# Substitutions in a minibinder against Motilimonas PriC

The target was the primosomal replication protein PriC from Motilimonas.

Target sequence: MVDISQLSTRLAQLTQQCQTLDNQLTAQQRENFHFNKSLFAKPEKSLTGYCNQVGKRIKDLEQALTEGVSNQLIAHRCEALADQFAGLLKLVAQAQKGNGQLFSHHPAPEEKKLYQKLQKQYEYERRLEQMLAHSKQQGARLVGAEKRSAQQATKTLEGRLERCKTATFAVELAIREFESSSAFIGNF

Starting minibinder: MDELEREIRRYFRMGMIVIARNPGKNNEEVYKKPIEFLTAYLSNDDPEEALKELKKLYDEVMK

Here is the predicted structure of the unmutated complex.
């Protein structure tokens, strides 16, 4: 039986440290808290939040060991866990020094424009999805030439939605690249 | 100090490469080594002991 209890113990100790440090965070610091997208699945507003993500990766590794996946996948997951855990240890050391490197900078004006654009893109997608659902419902009540005309309108809306989703993805990618370039803790 | 940290990471990653390329036949034996590397890297508070253990583990997987 493969035993990873020492890692779980180390994480528990680290989590206690993180909880103490997190009690010192201001509301602004929590809103601007560091995020390294290459290491973590989602942003957190605290060190404890990232400890929880590491805990989930440990559980996923345990499940992979139980399922008997390939050596290549296990080694890859061990490397990913090591990067994430070591990154968290470094982040905690920076927080103990009390310097500003722990936190993401305020978004630059260009980054604020990207978030605003993303919000607009999601609104456009929602609106187009509603229009598409309505168009399909109305077309289902028609016959003959009117039905063919409604089906063409539906196809036009489907094309608009697809192009809108493509634009949304481009904005998401641009934001992801920007956030990666501004991280305090780089990849190991 | 920075050199020690780099050497620790180097041995850890070399170990993972060897393990990834070496097909195992026993799930307990196959997975024991990667976890030993992780434990040596992340759970040891003394970096010189961590490096010593990682070197030992590396020698074992190279046999």
């Amino acid at each position: 039986m493969v035993d990873i209890s020492q890692l779980s113990t180390r994480l528990a100790q680290l989590t206690q440290q993180c909880q103490t440090l997190d009690n010192q965070l201001t509301a602004q610091q929590r809103e601007n808290f560091h995020f390294n997208k290459s290491l973590f699945a989602k942003p957190e507003k605290s060190l404890t939040g990232y400890c929880n993500q590491v805990g989930k990766r440990i559980k996923d590794l345990e499940q992979a060991l139980t399922e008997g996946v390939s050596n290549q996948l296990i080694a890859h997951r061990c490397e990913a866990l090591a990067d994430q855990f070591a990154g968290l240890l470094k982040l905690v050391a920076q927080a103990q020094k009390g310097n500003g490197q722990l936190f993401s900078h305020h978004p630059a004006p260009e980054e604020k424009k990207l978030y605003q654009k993303l919000q607009k893109q999601y609104e456009y997608e929602r609106r187009l999805e509603q229009m598409l659902a309505h168009s399909k419902q109305q077309g289902a009540r028609l016959v003959g030439a009117e039905k063919r005309s409604a089906q063409q309108a539906t196809k036009t809306l489907e094309g608009r939605l697809e192009r809108c989703k493509t634009a949304t993805f481009a904005v998401e990618l641009a934001i992801r690249e920007f956030e990666s370039s501004s991280a305090f803790i780089g990849n190991f | 100090m920075d050199e020690l940290e780099r050497e620790i990471r180097r041995y850890f990653r070399m170990g993972m490469i060897v393990i990834a390329r070496n097909p195992g036949k026993n799930n307990e034996e196959v997975y024991k080594k990667p976890i030993e590397f992780l434990t040596a890297y992340l759970s040891n508070d003394d970096p010189e002991e961590a490096l010593k253990e990682l070197k030992k583990l590396y020698d074992e997987v190279m046999k």

All structures and outcomes here were predicted by computation, and none was measured.

## 1. Ser43Val

Ser43Val, in the binder's second helix, came out ahead in the prediction and became the incumbent. Serine had lain against target Gln6 and hydrogen-bonded to its backbone. Valine gave up that bond but packed against Gln6, Leu7 and Arg10, while binder Leu42 gained target Ala86 and lost a backbone hydrogen bond to Arg10. The added nonpolar contact probably outweighed the lost bonds.

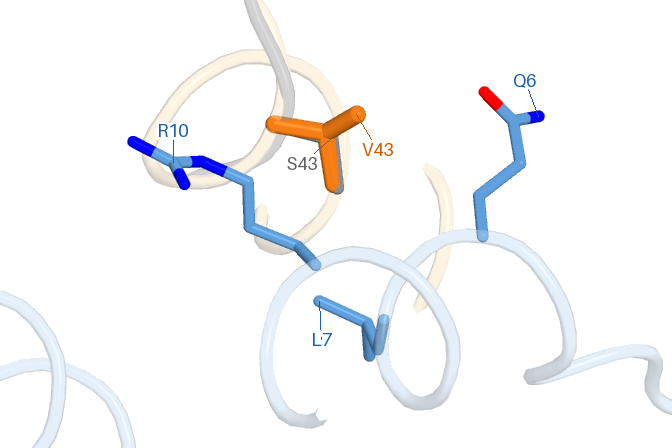
Ser43Val beside target Gln6, Leu7 and Arg10, with the old side chain in gray, the new one in orange and target residues in blue. Throughout, dashed lines are the polar contacts of just the one model drawn; a bond that most other predictions lack is treated as absent in the text.

## 2. Asp45Pro

Asp45Pro, in the loop after that helix, left the prediction about level, so the incumbent stayed. Aspartate's salt bridge to target Arg10 disappeared, and proline found no lasting partner. Binder Arg9 also no longer sat near the like-charged target Lys90. Either the bridge was worth little or reduced repulsion offset its loss.

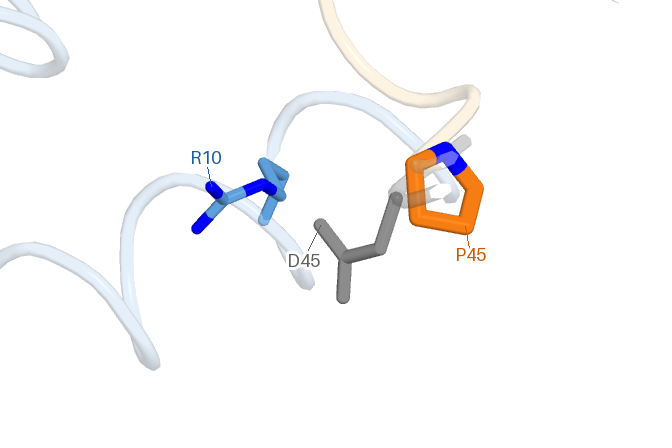
Asp45Pro with target Arg10.

## 3. Lys32Arg

Lys32Arg, in the second helix, made no real predicted difference and was not kept. Lysine had no consistent target contact, and arginine only grazed target Val2. Exchanging positive side chains at the margin of the interface apparently mattered little.

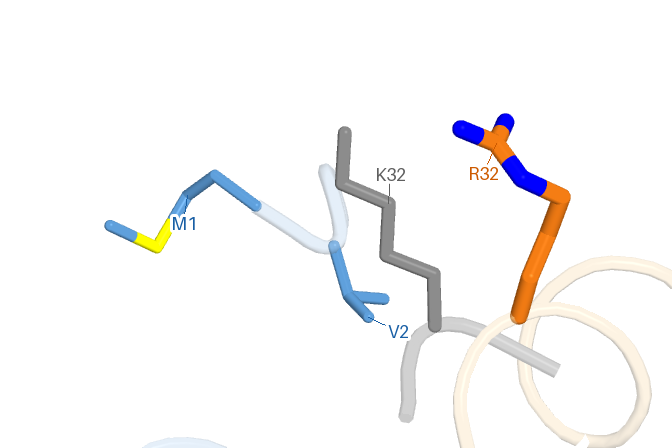
Lys32Arg with target Met1 and Val2.

## 4. Pro34Ala

Pro34Ala was expected to help, and this mutant became the incumbent, retaining Val43. Proline had rested against target Ile74, whereas alanine only brushed Ile74 and Cys78. Binder Met16 and Leu38 also lost contact with target Cys78 and Leu81, respectively, so the contacts did not explain the gain. Proline lacks the backbone NH used in helical hydrogen bonding, and replacing it with a small residue may have let the second helix settle better.

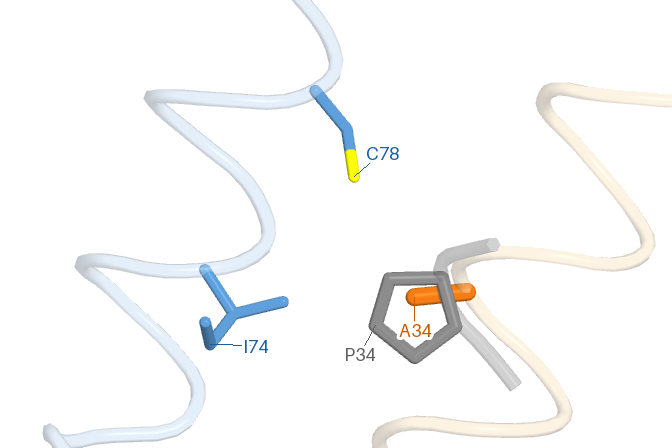
Pro34Ala with target Ile74 and Cys78.

## 5. Phe12Tyr

Phe12Tyr, in the first helix, came out far behind in the prediction and was discarded. Phenylalanine had packed against target Cys78, Glu79 and Ala82. Tyrosine kept Ala82 and hydrogen-bonded to the Cys78 backbone, but the binder shifted, and both this ring and binder Met16 lost target Glu79. The snug site probably could not take an extra hydroxyl without disturbing the surrounding packing.

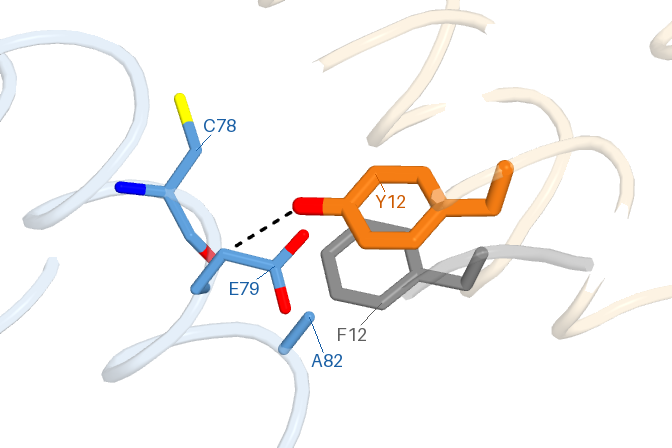
Phe12Tyr with target Cys78, Glu79 and Ala82.

## 6. Ile17Val

With Ile17Val, also in the first helix, the prediction hardly moved, and the incumbent stood. Isoleucine had leaned on target Tyr122, which the shorter valine scarcely reached. That contact seemed to contribute little.

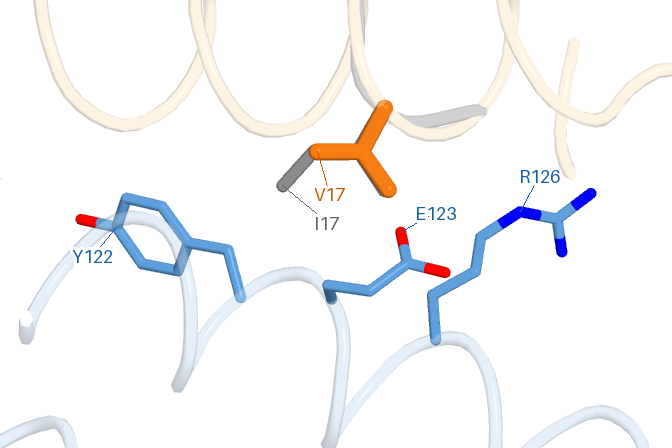
Ile17Val with target Tyr122, Glu123 and Arg126, the old binder overlaid on the new pose.

## 7. Ala34Arg

The Ala34Arg mutant was less likely to bind, by the model, and was dropped. Where alanine had lightly touched target Ile74 and Cys78, arginine pressed against Ile74 and Ala75. The binder moved, separating its Met16 from target Glu79 and its Ala20 from target Gln72. A long, charged side chain was probably a poor fit for this close, nonpolar patch.

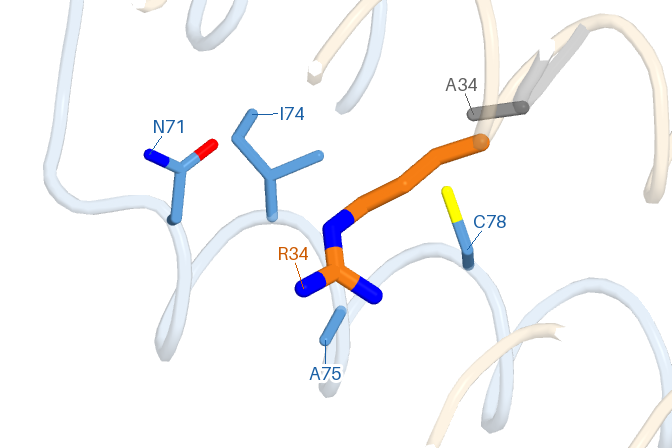
Ala34Arg with target Asn71, Ile74, Ala75 and Cys78.

## 8. Ala20Asn

Ala20Asn, late in the first helix, was expected to hurt and was not carried forward. Alanine had sat against target Gln72. Asparagine kept that contact, hydrogen-bonded to the Gln72 backbone and reached Ala75. However, the pose changed, and binder Met16 lost target Ala75 while binder Tyr31 lost target Gly68. The larger, polar group may have crowded a spot better suited to a methyl.

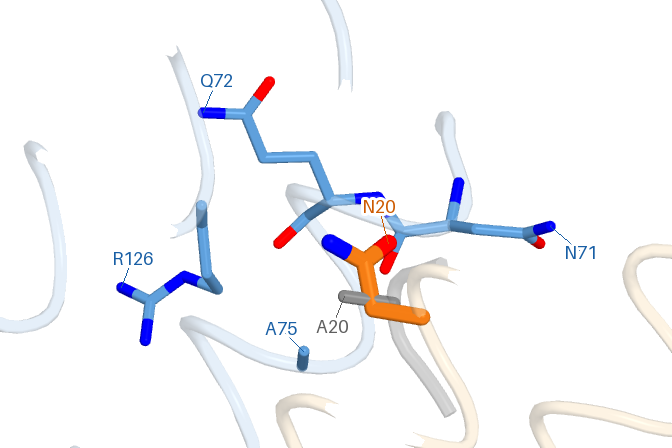
Ala20Asn with target Asn71, Gln72, Ala75 and Arg126, the old binder overlaid on the new pose.

## 9. Tyr31Ile

Tyr31Ile, in the second helix, fell behind in the prediction, so tyrosine stayed. It had packed against target Val2, Leu65, Gly68 and Ile74 and hydrogen-bonded to the backbone of Gly68 and Val69. Isoleucine kept Val2, Leu65 and Ile74 but lost the Gly68–Val69 loop. Binder Glu28 also lost its bond to the target Met1 backbone, and binder Leu38 left target Ala82. The ring's reach, its hydroxyl or both probably mattered.

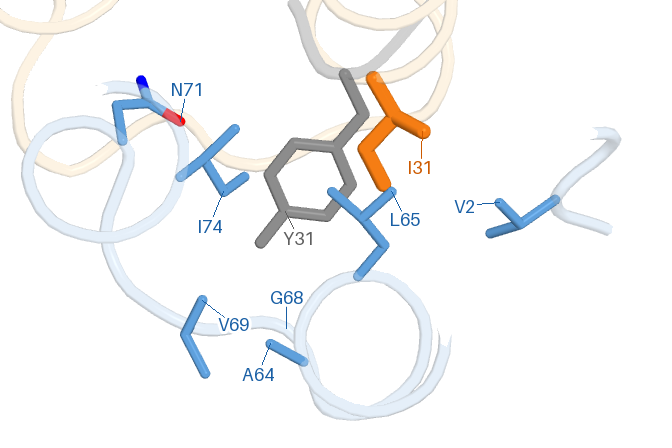
Tyr31Ile with target Val2, Leu65, Gly68, Val69 and Ile74.

## 10. Asp2Glu

Asp2Glu, at the start of the first helix, was predicted to be neutral and was not adopted. Neither acid made steady contact with the target, so the extra methylene had little to act on.

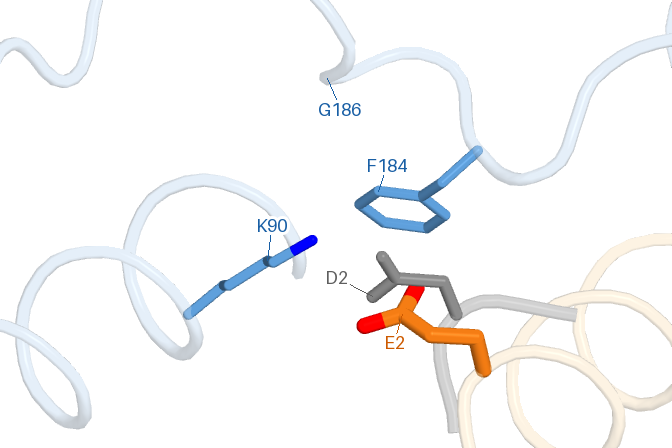
Asp2Glu with target Lys90, Phe184 and Gly186.

## 11. Arg6Ala

Arg6Ala, in the same helix, came out even with the incumbent in the prediction and was set aside. Neither side chain engaged the target consistently, which likely explained why the charge was dispensable.

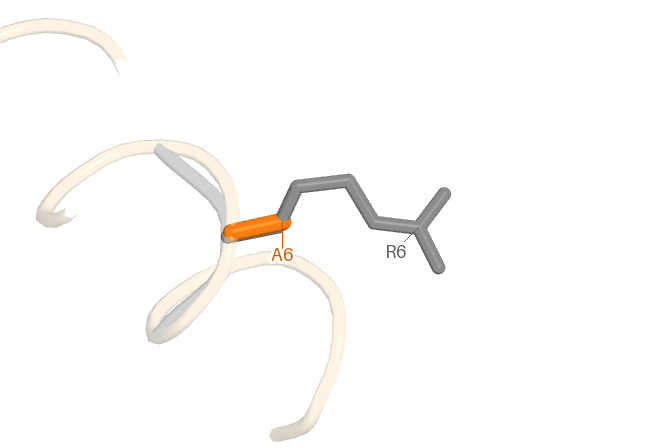
Arg6Ala, with the old binder overlaid on the new pose and no target residue near enough to draw.

## 12. Ile17Ala

Ile17Ala was expected neither to help nor to hurt, and isoleucine remained. Alanine lost target Tyr122 altogether, again suggesting that this contact was optional. The binder shifted, and its Tyr31 gained target Leu61 while losing its packing on Gly68 and its bond to Val69. Those loop contacts were therefore apparently not essential in every pose.

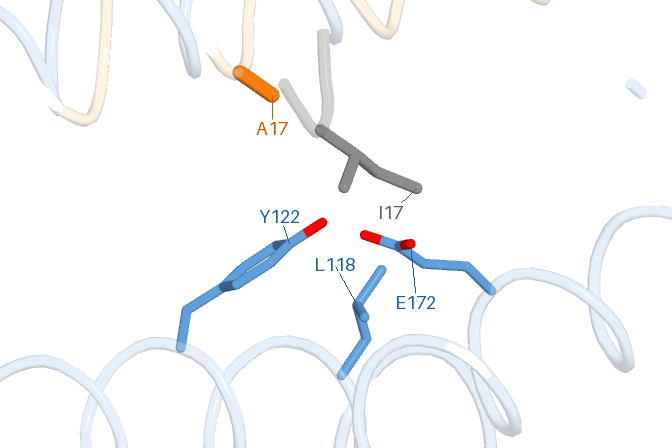
Ile17Ala with target Leu118, Tyr122 and Glu172.

## 13. Ile35Leu

The Ile35Leu mutant was about as likely to bind as the incumbent, by the model, and did not replace it. In the second helix, isoleucine had packed against target Val2, Ile4 and Leu65, whereas leucine met Asp3 and Ile4. In the shifted pose, binder Asn27 bonded to the target Val69 backbone and binder Tyr31 no longer did. The exchanged contacts seemed to balance.

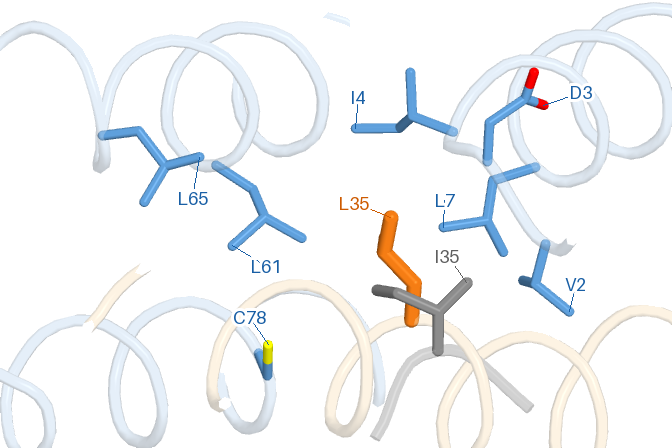
Ile35Leu with target Val2, Asp3, Ile4 and Leu65.

## 14. Ala34Gly

Ala34Gly left the prediction essentially unchanged, so alanine was retained. Glycine lost the faint contact with target Ile74 and only skimmed Cys78. The binder moved, bringing its Asn27 onto target Asn71 and Ile74. Since glycine is a poor helix former yet matched alanine, small size explained this position better than helix preference alone.

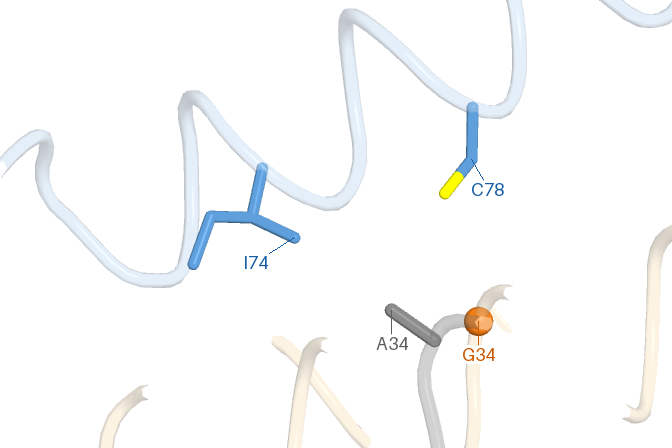
Ala34Gly with target Ile74 and Cys78.

## 15. Arg21Phe

Arg21Phe, at the end of the first helix, had no appreciable predicted effect and was not kept. Arginine had no regular target partner, and phenylalanine only glanced off target Gln72. The ring probably buried too little surface to matter.

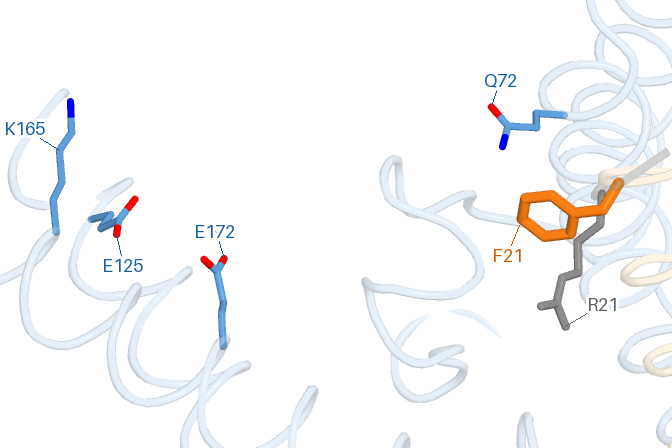
Arg21Phe with target Gln72, Glu125, Lys165 and Glu172.

## The final design and what PriC favors

The best design carried Ser43Val and Pro34Ala. It came out far ahead of the start in the prediction, with a confidently modelled interface.

Final minibinder: MDELEREIRRYFRMGMIVIARNPGKNNEEVYKKAIEFLTAYLVNDDPEEALKELKKLYDEVMK

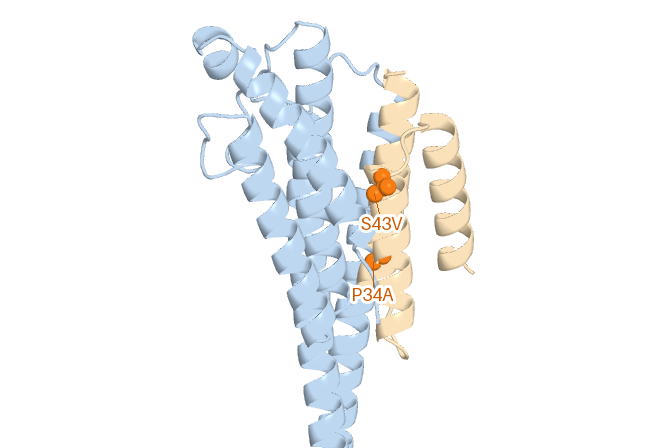
The final complex, with the target in pale blue, the binder in pale orange and the side chains changed from the start as orange spheres.

The predictions favored a largely nonpolar face spanning both binder helices. Its most sensitive tested position was 12, where phenylalanine fitted against target Cys78, Glu79 and Ala82. They also favored tyrosine at binder 31, between target Val2, Leu65, Ile74 and the Gly68–Val69 loop, and valine over serine at binder 43, beside target Gln6 and Leu7. Binder 35 accepted isoleucine or leucine. Binder Met16, Leu38, Tyr41 and Leu42 completed the packing, and Arg13 paired with target Asp83, but these were never varied.

Small residues were favored where the binder approached the target's Gln72–Cys78 stretch: alanine or glycine at binder 34 and alanine at 20. Binder positions 2, 6, 17, 21, 32 and 45 tolerated the substitutions tried.

The predictions argued against proline or arginine at binder 34, asparagine at 20, isoleucine at 31 and, most strongly, tyrosine at 12. For this target, they favored preserving close packing over adding a hydrogen bond that displaced it.